# Nanobody variants against the toxin RelE

The target is the addiction module toxin RelE from Gammaproteobacteria.

Target sequence: MLLLEQTKTFKKSLKKYQHKKIILEELKYIVELLLNEKPIPTKYRDHELKGNHVGIRELHLKPDALLLYIKMDRKKITLMAIGSHSEIF

Starting nanobody, numbered sequentially along the chain: QVQLQESGGGLVQPGGSLRLSCAASGFTVGKNAMYWVRQAPGEGREWVSVITGKGGPTYYADSVKGRFTIARDNVKNTLYLLMDSLKSDDTAVYYCAALTLDYATIQLEIHWGQGTQVTVSS

This is the structural model for those sequences.
Amino acid sequence: MLLLEQTKTFKKSLKKYQHKKIILEELKYIVELLLNEKPIPTKYRDHELKGNHVGIRELHLKPDALLLYIKMDRKKITLMAIGSHSEIF
Amino acid sequence: QVQLQESGGGLVQPGGSLRLSCAASGFTVGKNAMYWVRQAPGEGREWVSVITGKGGPTYYADSVKGRFTIARDNVKNTLYLLMDSLKSDDTAVYYCAALTLDYATIQLEIHWGQGTQVTVSS
């Protein structure tokens, strides 16, 4: 099981989802997979960002609910941001 | 208010068995991923086993496959580790851990117990 880190940005943005139980449950499931280094199902469209975001990965909890994270293999997961595309970019 | 308390550790001879318990409060064991992690003296923490939430699969580290069984009792809100065929390499402090999301505070956290010592010695 990897170490779990969360940025201040991620923690603040997560609170906006207090009434979005389905997204919160998807997040918990995805973090479970990430911490155990299990494959992310293809429906979440997990991929590495290009350009100035090298090393950051993005997936879709729902079509407009993105999770941005960094994985340091065998060591830790850092949750960077959660939000819509327009809120993050 | 999430608390995890391990028990059932002790001194055992090689080839022996132990059953570890982890009593949980402040969340539901059956809805959350629950973990056993161990730390030998002078070593880092080593993942041992996980039981995934919502009746999902169990997984084991290669070092314990076929010897250890993770289980939970949702009525007692308790996680177990049944350890058989114990070896000296299994000597460690064993920690229970849980990944939780608190819907009142919207906090995603890993909670850890205080640990229980297992010593396998001839």

All structures and effects on binding here are a prediction model's best guesses, not measurements.

## CDR3 and the neighboring CDR1

What does N32W+Y103V do to the starting nanobody, the first baseline? N32 in CDR1 hydrogen-bonds to target K28, while Y103 in CDR3 lies against target L24 and E25 and hydrogen-bonds to the latter. Predicted affinity falls sharply. The nanobody cannot be placed with confidence, so its new contacts are unknown. Each edit removes a hydrogen-bonding group, and either could be responsible.

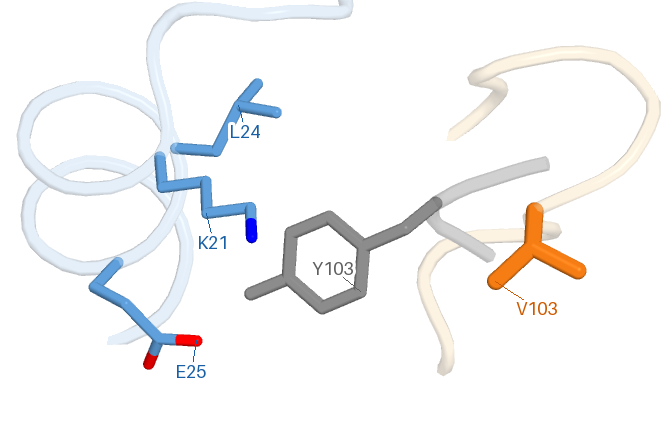
Y103V near target K21, L24 and E25, with the old side chain gray, the new one orange and target residues blue. Dashes in these pictures mark polar contacts in a single prediction; the description keeps to bonds found in a majority of the models.

How does I106F fare? This CDR3 isoleucine nestles against target L14, K15 and Q18. The design is predicted to bind far more weakly. No reliable binding mode emerges, perhaps because a rigid aromatic ring is too bulky for this spot.

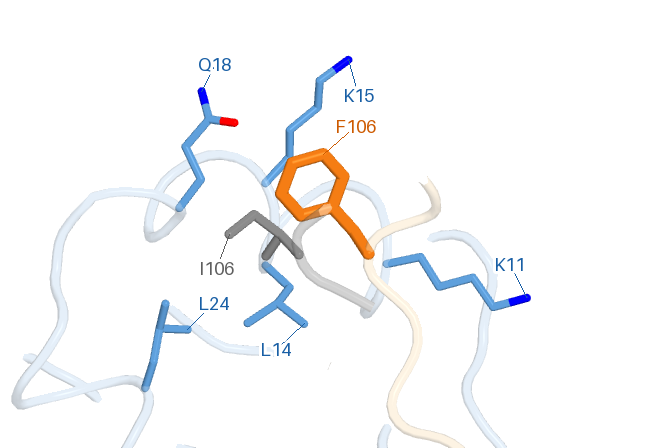
I106F among target K11, L14, K15, Q18 and L24.

What follows from L101F+Y103K? Both original residues touch target L24, and Y103 also contacts and hydrogen-bonds to target E25. The pair ranks far below the baseline. F101 reaches target L14 as well as L24, but K103 finds no lasting partner. Elsewhere, binder K54 and Q107 gain polar contacts, while binder T105 loses its backbone hydrogen bond to target K15. Losing the tyrosine may be the main cost, though neither edit is tested alone.

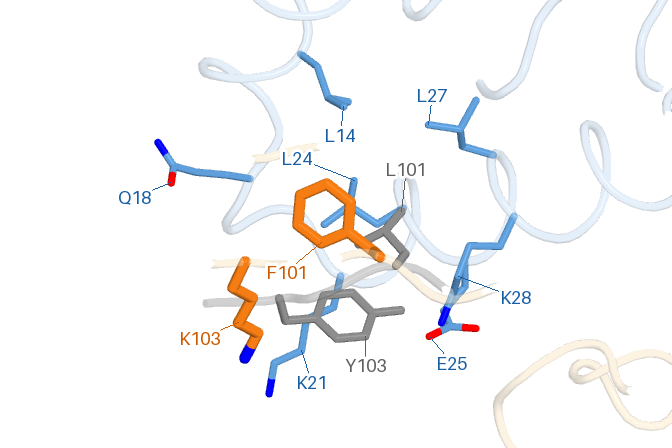
L101F+Y103K with target residues including L14, L24 and E25.

What happens with L108D? This CDR3 leucine rests on target L4 and V31, and its backbone hydrogen-bonds to target Q6. The edit is predicted to destabilize the complex severely. The modelled arrangement is uncertain, but burying a charge against nonpolar side chains is a likely penalty.

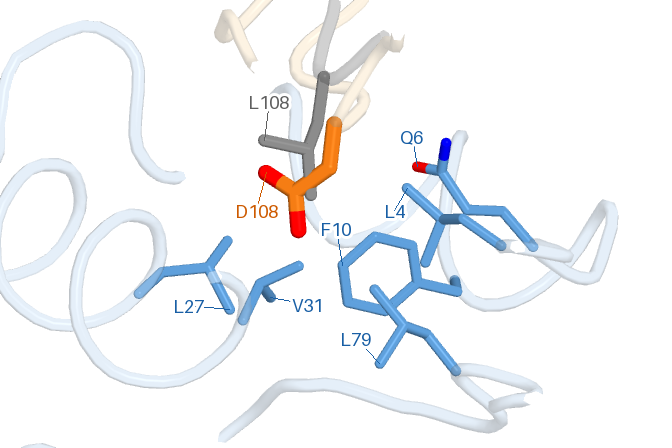
L108D, laid onto the baseline's pose, with target residues including L4, Q6 and V31.

## The target surface from Q18 to N36

Does K54R matter? K54 in CDR2 has no consistent contact with the target. Predicted affinity rises, and this design becomes the baseline. R54 only grazes target E25, while the backbone of binder G53 gains a hydrogen bond to target E32. Arginine's longer reach may suit this acidic stretch, although so faint a contact explains little by itself.

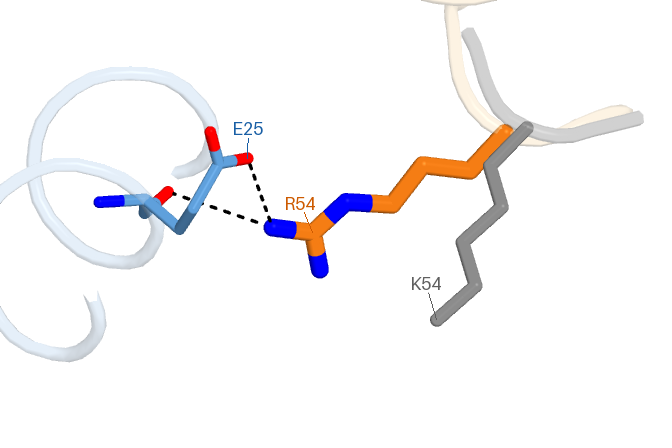
K54R beside target E25.

Where does Y35I rank? In the baseline, Y35 of CDR1 touches target M1 and N36 and hydrogen-bonds to N36. The design ranks much lower. I35 keeps only the M1 contact, and the bond from binder G53 to target E32 also disappears. A short, branched side chain probably cannot span the gap that tyrosine fills.

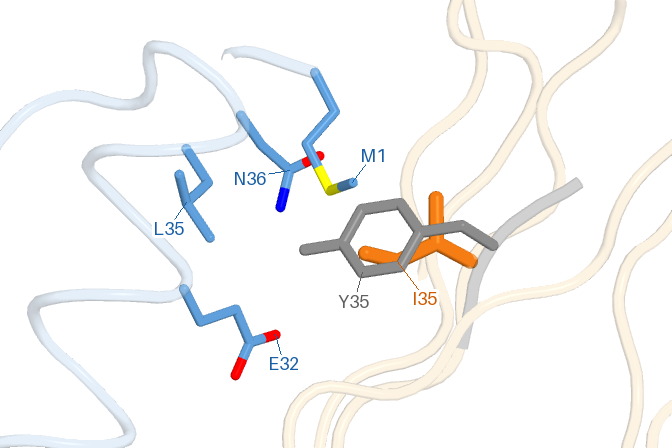
Y35I near target M1, E32, L35 and N36.

What is the effect of R54N+A104H? Binder R54 brushes target E25, and A104 in CDR3 brushes target Q18. Together the edits are expected to reduce affinity. N54 makes no regular contact, and H104 stays at the fringe of Q18. Removing a positive charge near acidic residues could be the cause, but these sparse contacts do not settle it.

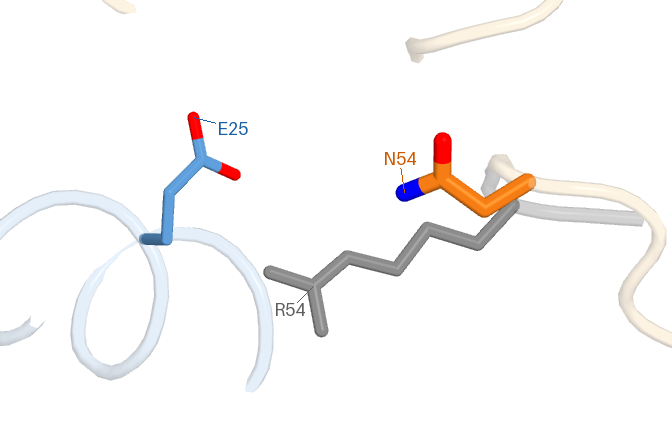
R54N beside target E25.

And what of A104S alone? The alanine makes only glancing contact with target Q18. Predicted affinity is about unchanged, so the baseline keeps A104. Serine has no steady partner, which suggests that this side chain contributes little.

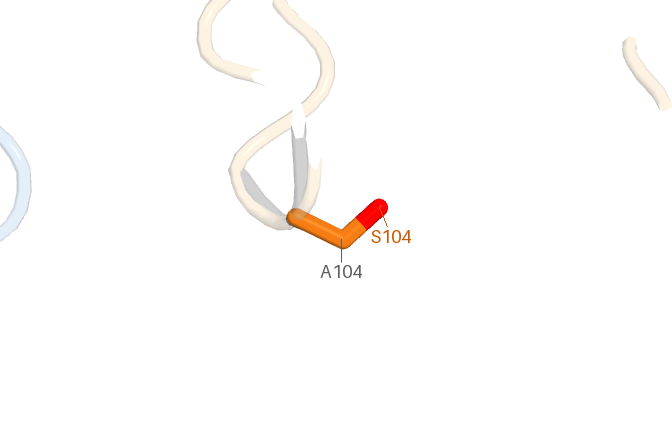
A104S, with no target residue close enough to be drawn.

How does the complex respond to N32H? Binder N32 supplies a hydrogen bond to target K28. Binding is predicted to be much weaker. Histidine scarcely reaches K28, and two other links vanish: the hydrogen bond from binder Y35 to target N36, and the contact of binder T52 with target E32. The larger ring may nudge the neighboring loops out of position.

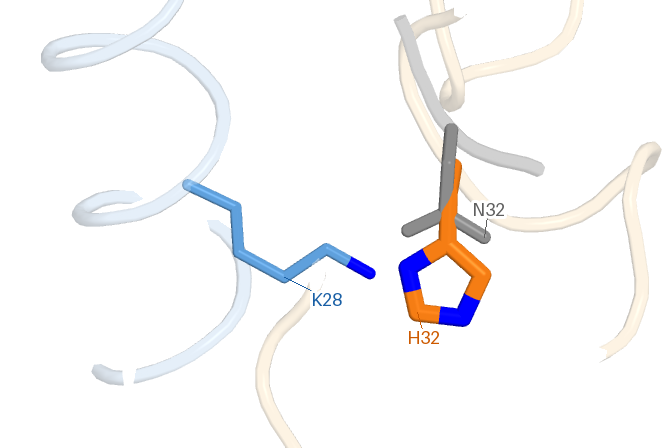
N32H beside target K28.

## Around the target's N-terminus

What does Y35Q+T52K bring? Binder Y35 spans target M1 and N36, while T52 in CDR2 leans on target E32. Predicted affinity drops steeply. Q35 hydrogen-bonds to both N36 and the backbone of M1, but K52 merely skims target L33, and binder K31 and G53 lose their backbone bonds to the target. The lysine may fit poorly, or the aromatic ring may be missed. A new hydrogen bond need not repay losses elsewhere.

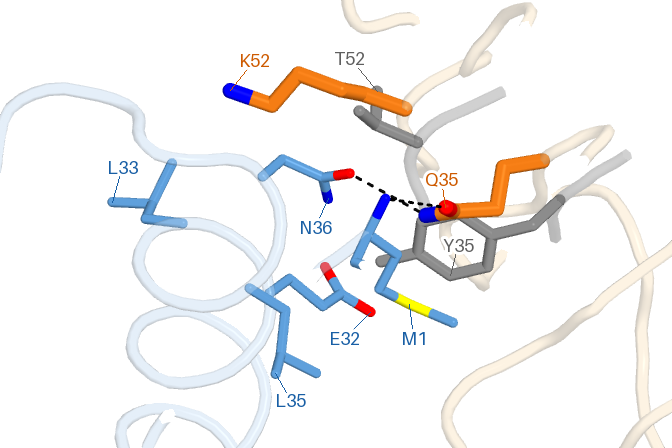
Y35Q+T52K near target M1, E32, L33, L35 and N36.

How does Y35R compare with the baseline? It replaces the same tyrosine, which touches target M1 and bonds to target N36. The design ranks lower. R35 holds on to M1 but not N36, while binder V37 and I110 pick up contacts with target M1 and L35, respectively. Arginine's long chain may stand in for the ring only in part.

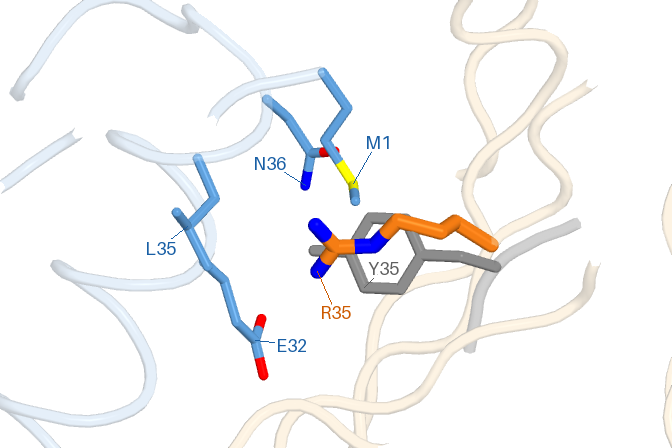
Y35R near target M1, E32, L35 and N36.

What comes of Y59P+I110L? Y59 in CDR2 lies against target K38, and I110 in CDR3 against target M1 and L4. The edits are predicted to destabilize the complex. P59 hardly meets K38, L110 shifts to target L2, and binder Y35 and W112 both let go of M1. The lost tyrosine surface and the rearranged packing around M1 are both plausible causes.

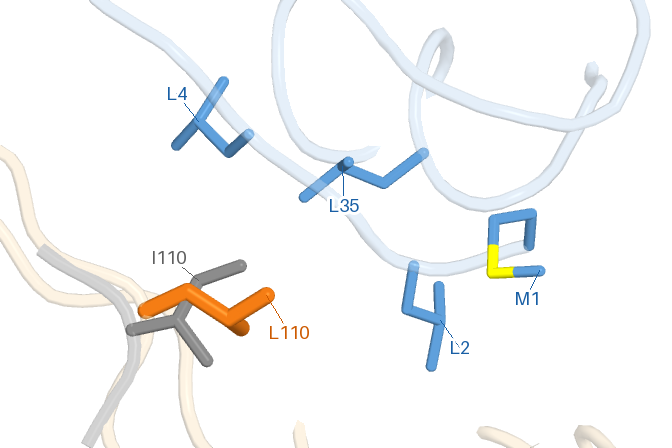
I110L among target M1, L2, L4 and L35.

## The nonpolar contacts of CDR3

What do the edits N32T+I106L do? Binder N32 bonds to target K28, and binder I106 sits against target L14, K15 and Q18. This design is predicted to bind much more weakly. Yet T32 keeps the bond, and L106 keeps its neighbors and adds target L24. Binder T52 and T105 lose contacts while A104 gains one, so the contacts do not readily explain a drop this large.

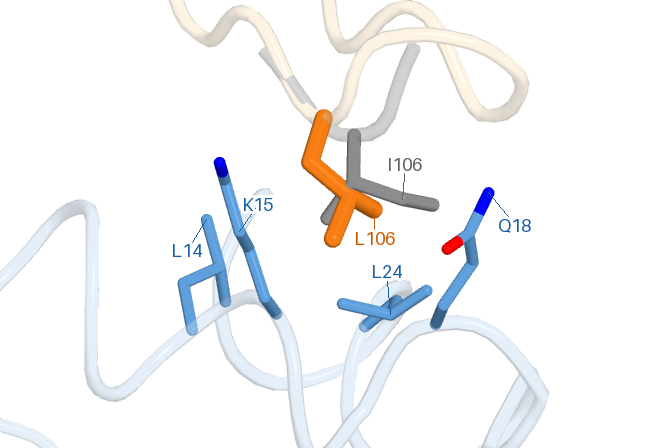
I106L among target L14, K15, Q18 and L24.

How does L108K turn out? In this baseline, binder L108 contacts target L4, Q6 and V31, with a backbone bond to Q6. The edit is expected to reduce affinity greatly. As with aspartate, no trustworthy pose results. Since both charges fare badly, the site probably needs a nonpolar side chain.

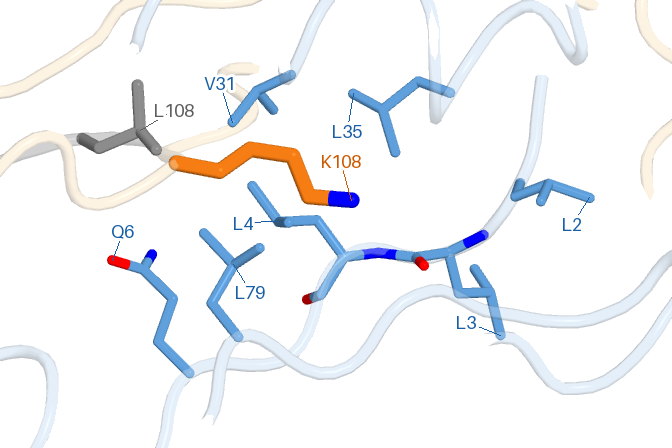
L108K, laid onto the baseline's pose, with target residues including L4, Q6 and V31.

## Target E32, N36 and the Q18 edge

What changes with Y35L+V50Q? Binder Y35 touches target M1 and bonds to target N36, which V50 in CDR2 also touches. Predicted affinity falls. Q50 stays against N36 and bonds to the backbone of target E32, but the new leucine has no stable contact. The glutamine's extra bond seemingly fails to offset the missing ring, though the two effects cannot be separated.

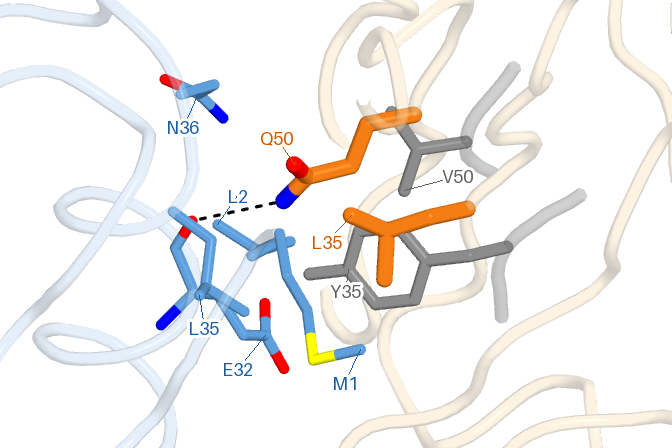
Y35L+V50Q near target M1, L2, E32, L35 and N36.

What difference does G53S make? This CDR2 glycine bonds to target E32 through its backbone. The design is predicted to bind more tightly and becomes the baseline, retaining R54. S53 keeps the backbone bond and adds another from its hydroxyl to E32. Binder T52 loses touch with E32, while binder I110 gains target L35. A small hydrogen-bond donor likely suits the nearby carboxylate.

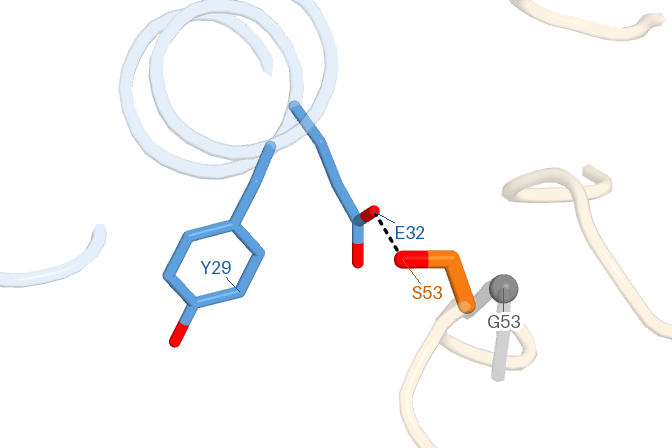
G53S beside target Y29 and E32.

Where does Y35W+I106V land? Binder Y35 contacts target M1 and N36, and in this baseline binder I106 touches target L14, K15, Q18 and L24. The pair is expected to enhance affinity, and both edits enter the baseline. W35 preserves the tyrosine's contacts, including the hydrogen bond to N36, and adds target L35. V106 gives up only L24. Binder R54 and A104 gain hydrogen bonds as K31 and T105 lose theirs. The broader ring may fill its site better, but neither edit can take the credit alone.

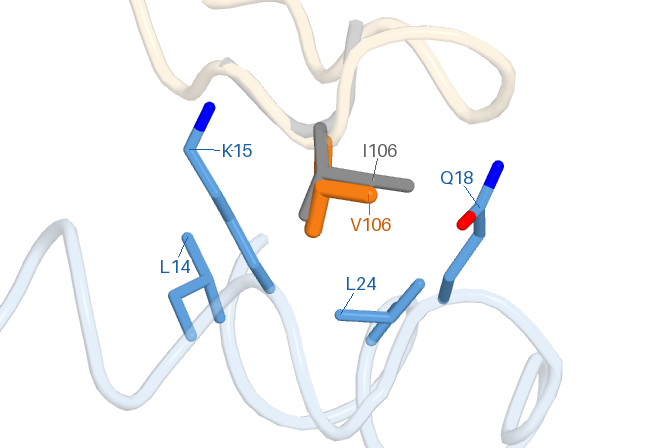
I106V among target L14, K15, Q18 and L24.

Does A104K shift the prediction? The backbone of binder A104 now hydrogen-bonds to target Q18. The design ranks about level with the baseline, and the edit is not kept. K104 makes the same bond, presumably because a backbone contact asks little of the side chain.

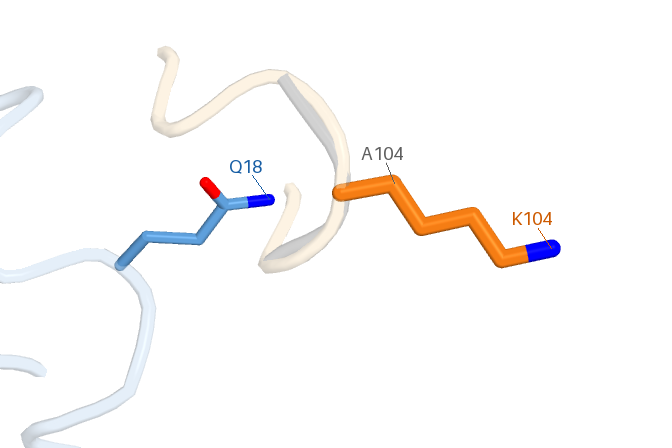
A104K beside target Q18.

## The whole interface

The best design carries Y35W+G53S+K54R+I106V. It ranks far higher than the start, and its interface is predicted with confidence.

Its sequence is: QVQLQESGGGLVQPGGSLRLSCAASGFTVGKNAMWWVRQAPGEGREWVSVITSRGGPTYYADSVKGRFTIARDNVKNTLYLLMDSLKSDDTAVYYCAALTLDYATVQLEIHWGQGTQVTVSS

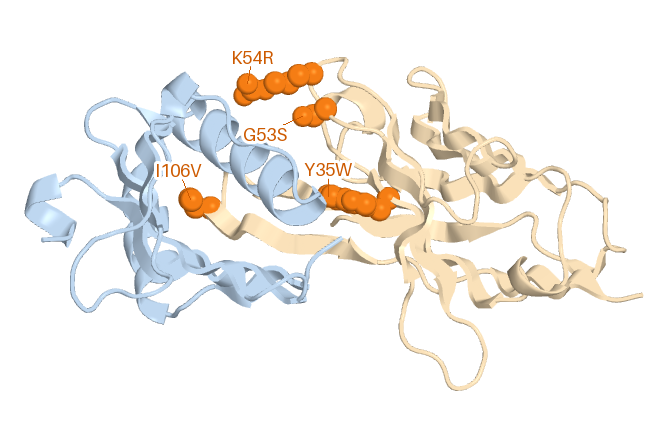
The final complex, with the target pale blue, the binder pale orange and side chains that differ from the start as orange spheres.

The predictions favor a binder that covers RelE's nonpolar surface with CDR3: L99 against target V31 and L35, L101 on L24, L108 on V31, and I110 on M1, L4 and L35. Binder position 106 does best in designs with valine or isoleucine. At binder position 35, the preference is for an aromatic side chain that can both touch target M1 and hydrogen-bond to target N36.

Around that core, the favored polar pairs are binder N32 with target K28, binder S53 with target E32, and binder Y103 with target E25. Arginine is preferred at binder position 54, where the final model has it forming a salt bridge with target E26 and resting on target Y29. The side chain at binder position 104 appears to matter little.

On the binder, the predictions argue against a charge at 108, a bulky ring at 32 or 106, and a nonaromatic residue at 35. Designs replacing T52, Y59, Y103 or I110 also rank lower, though always with another edit alongside.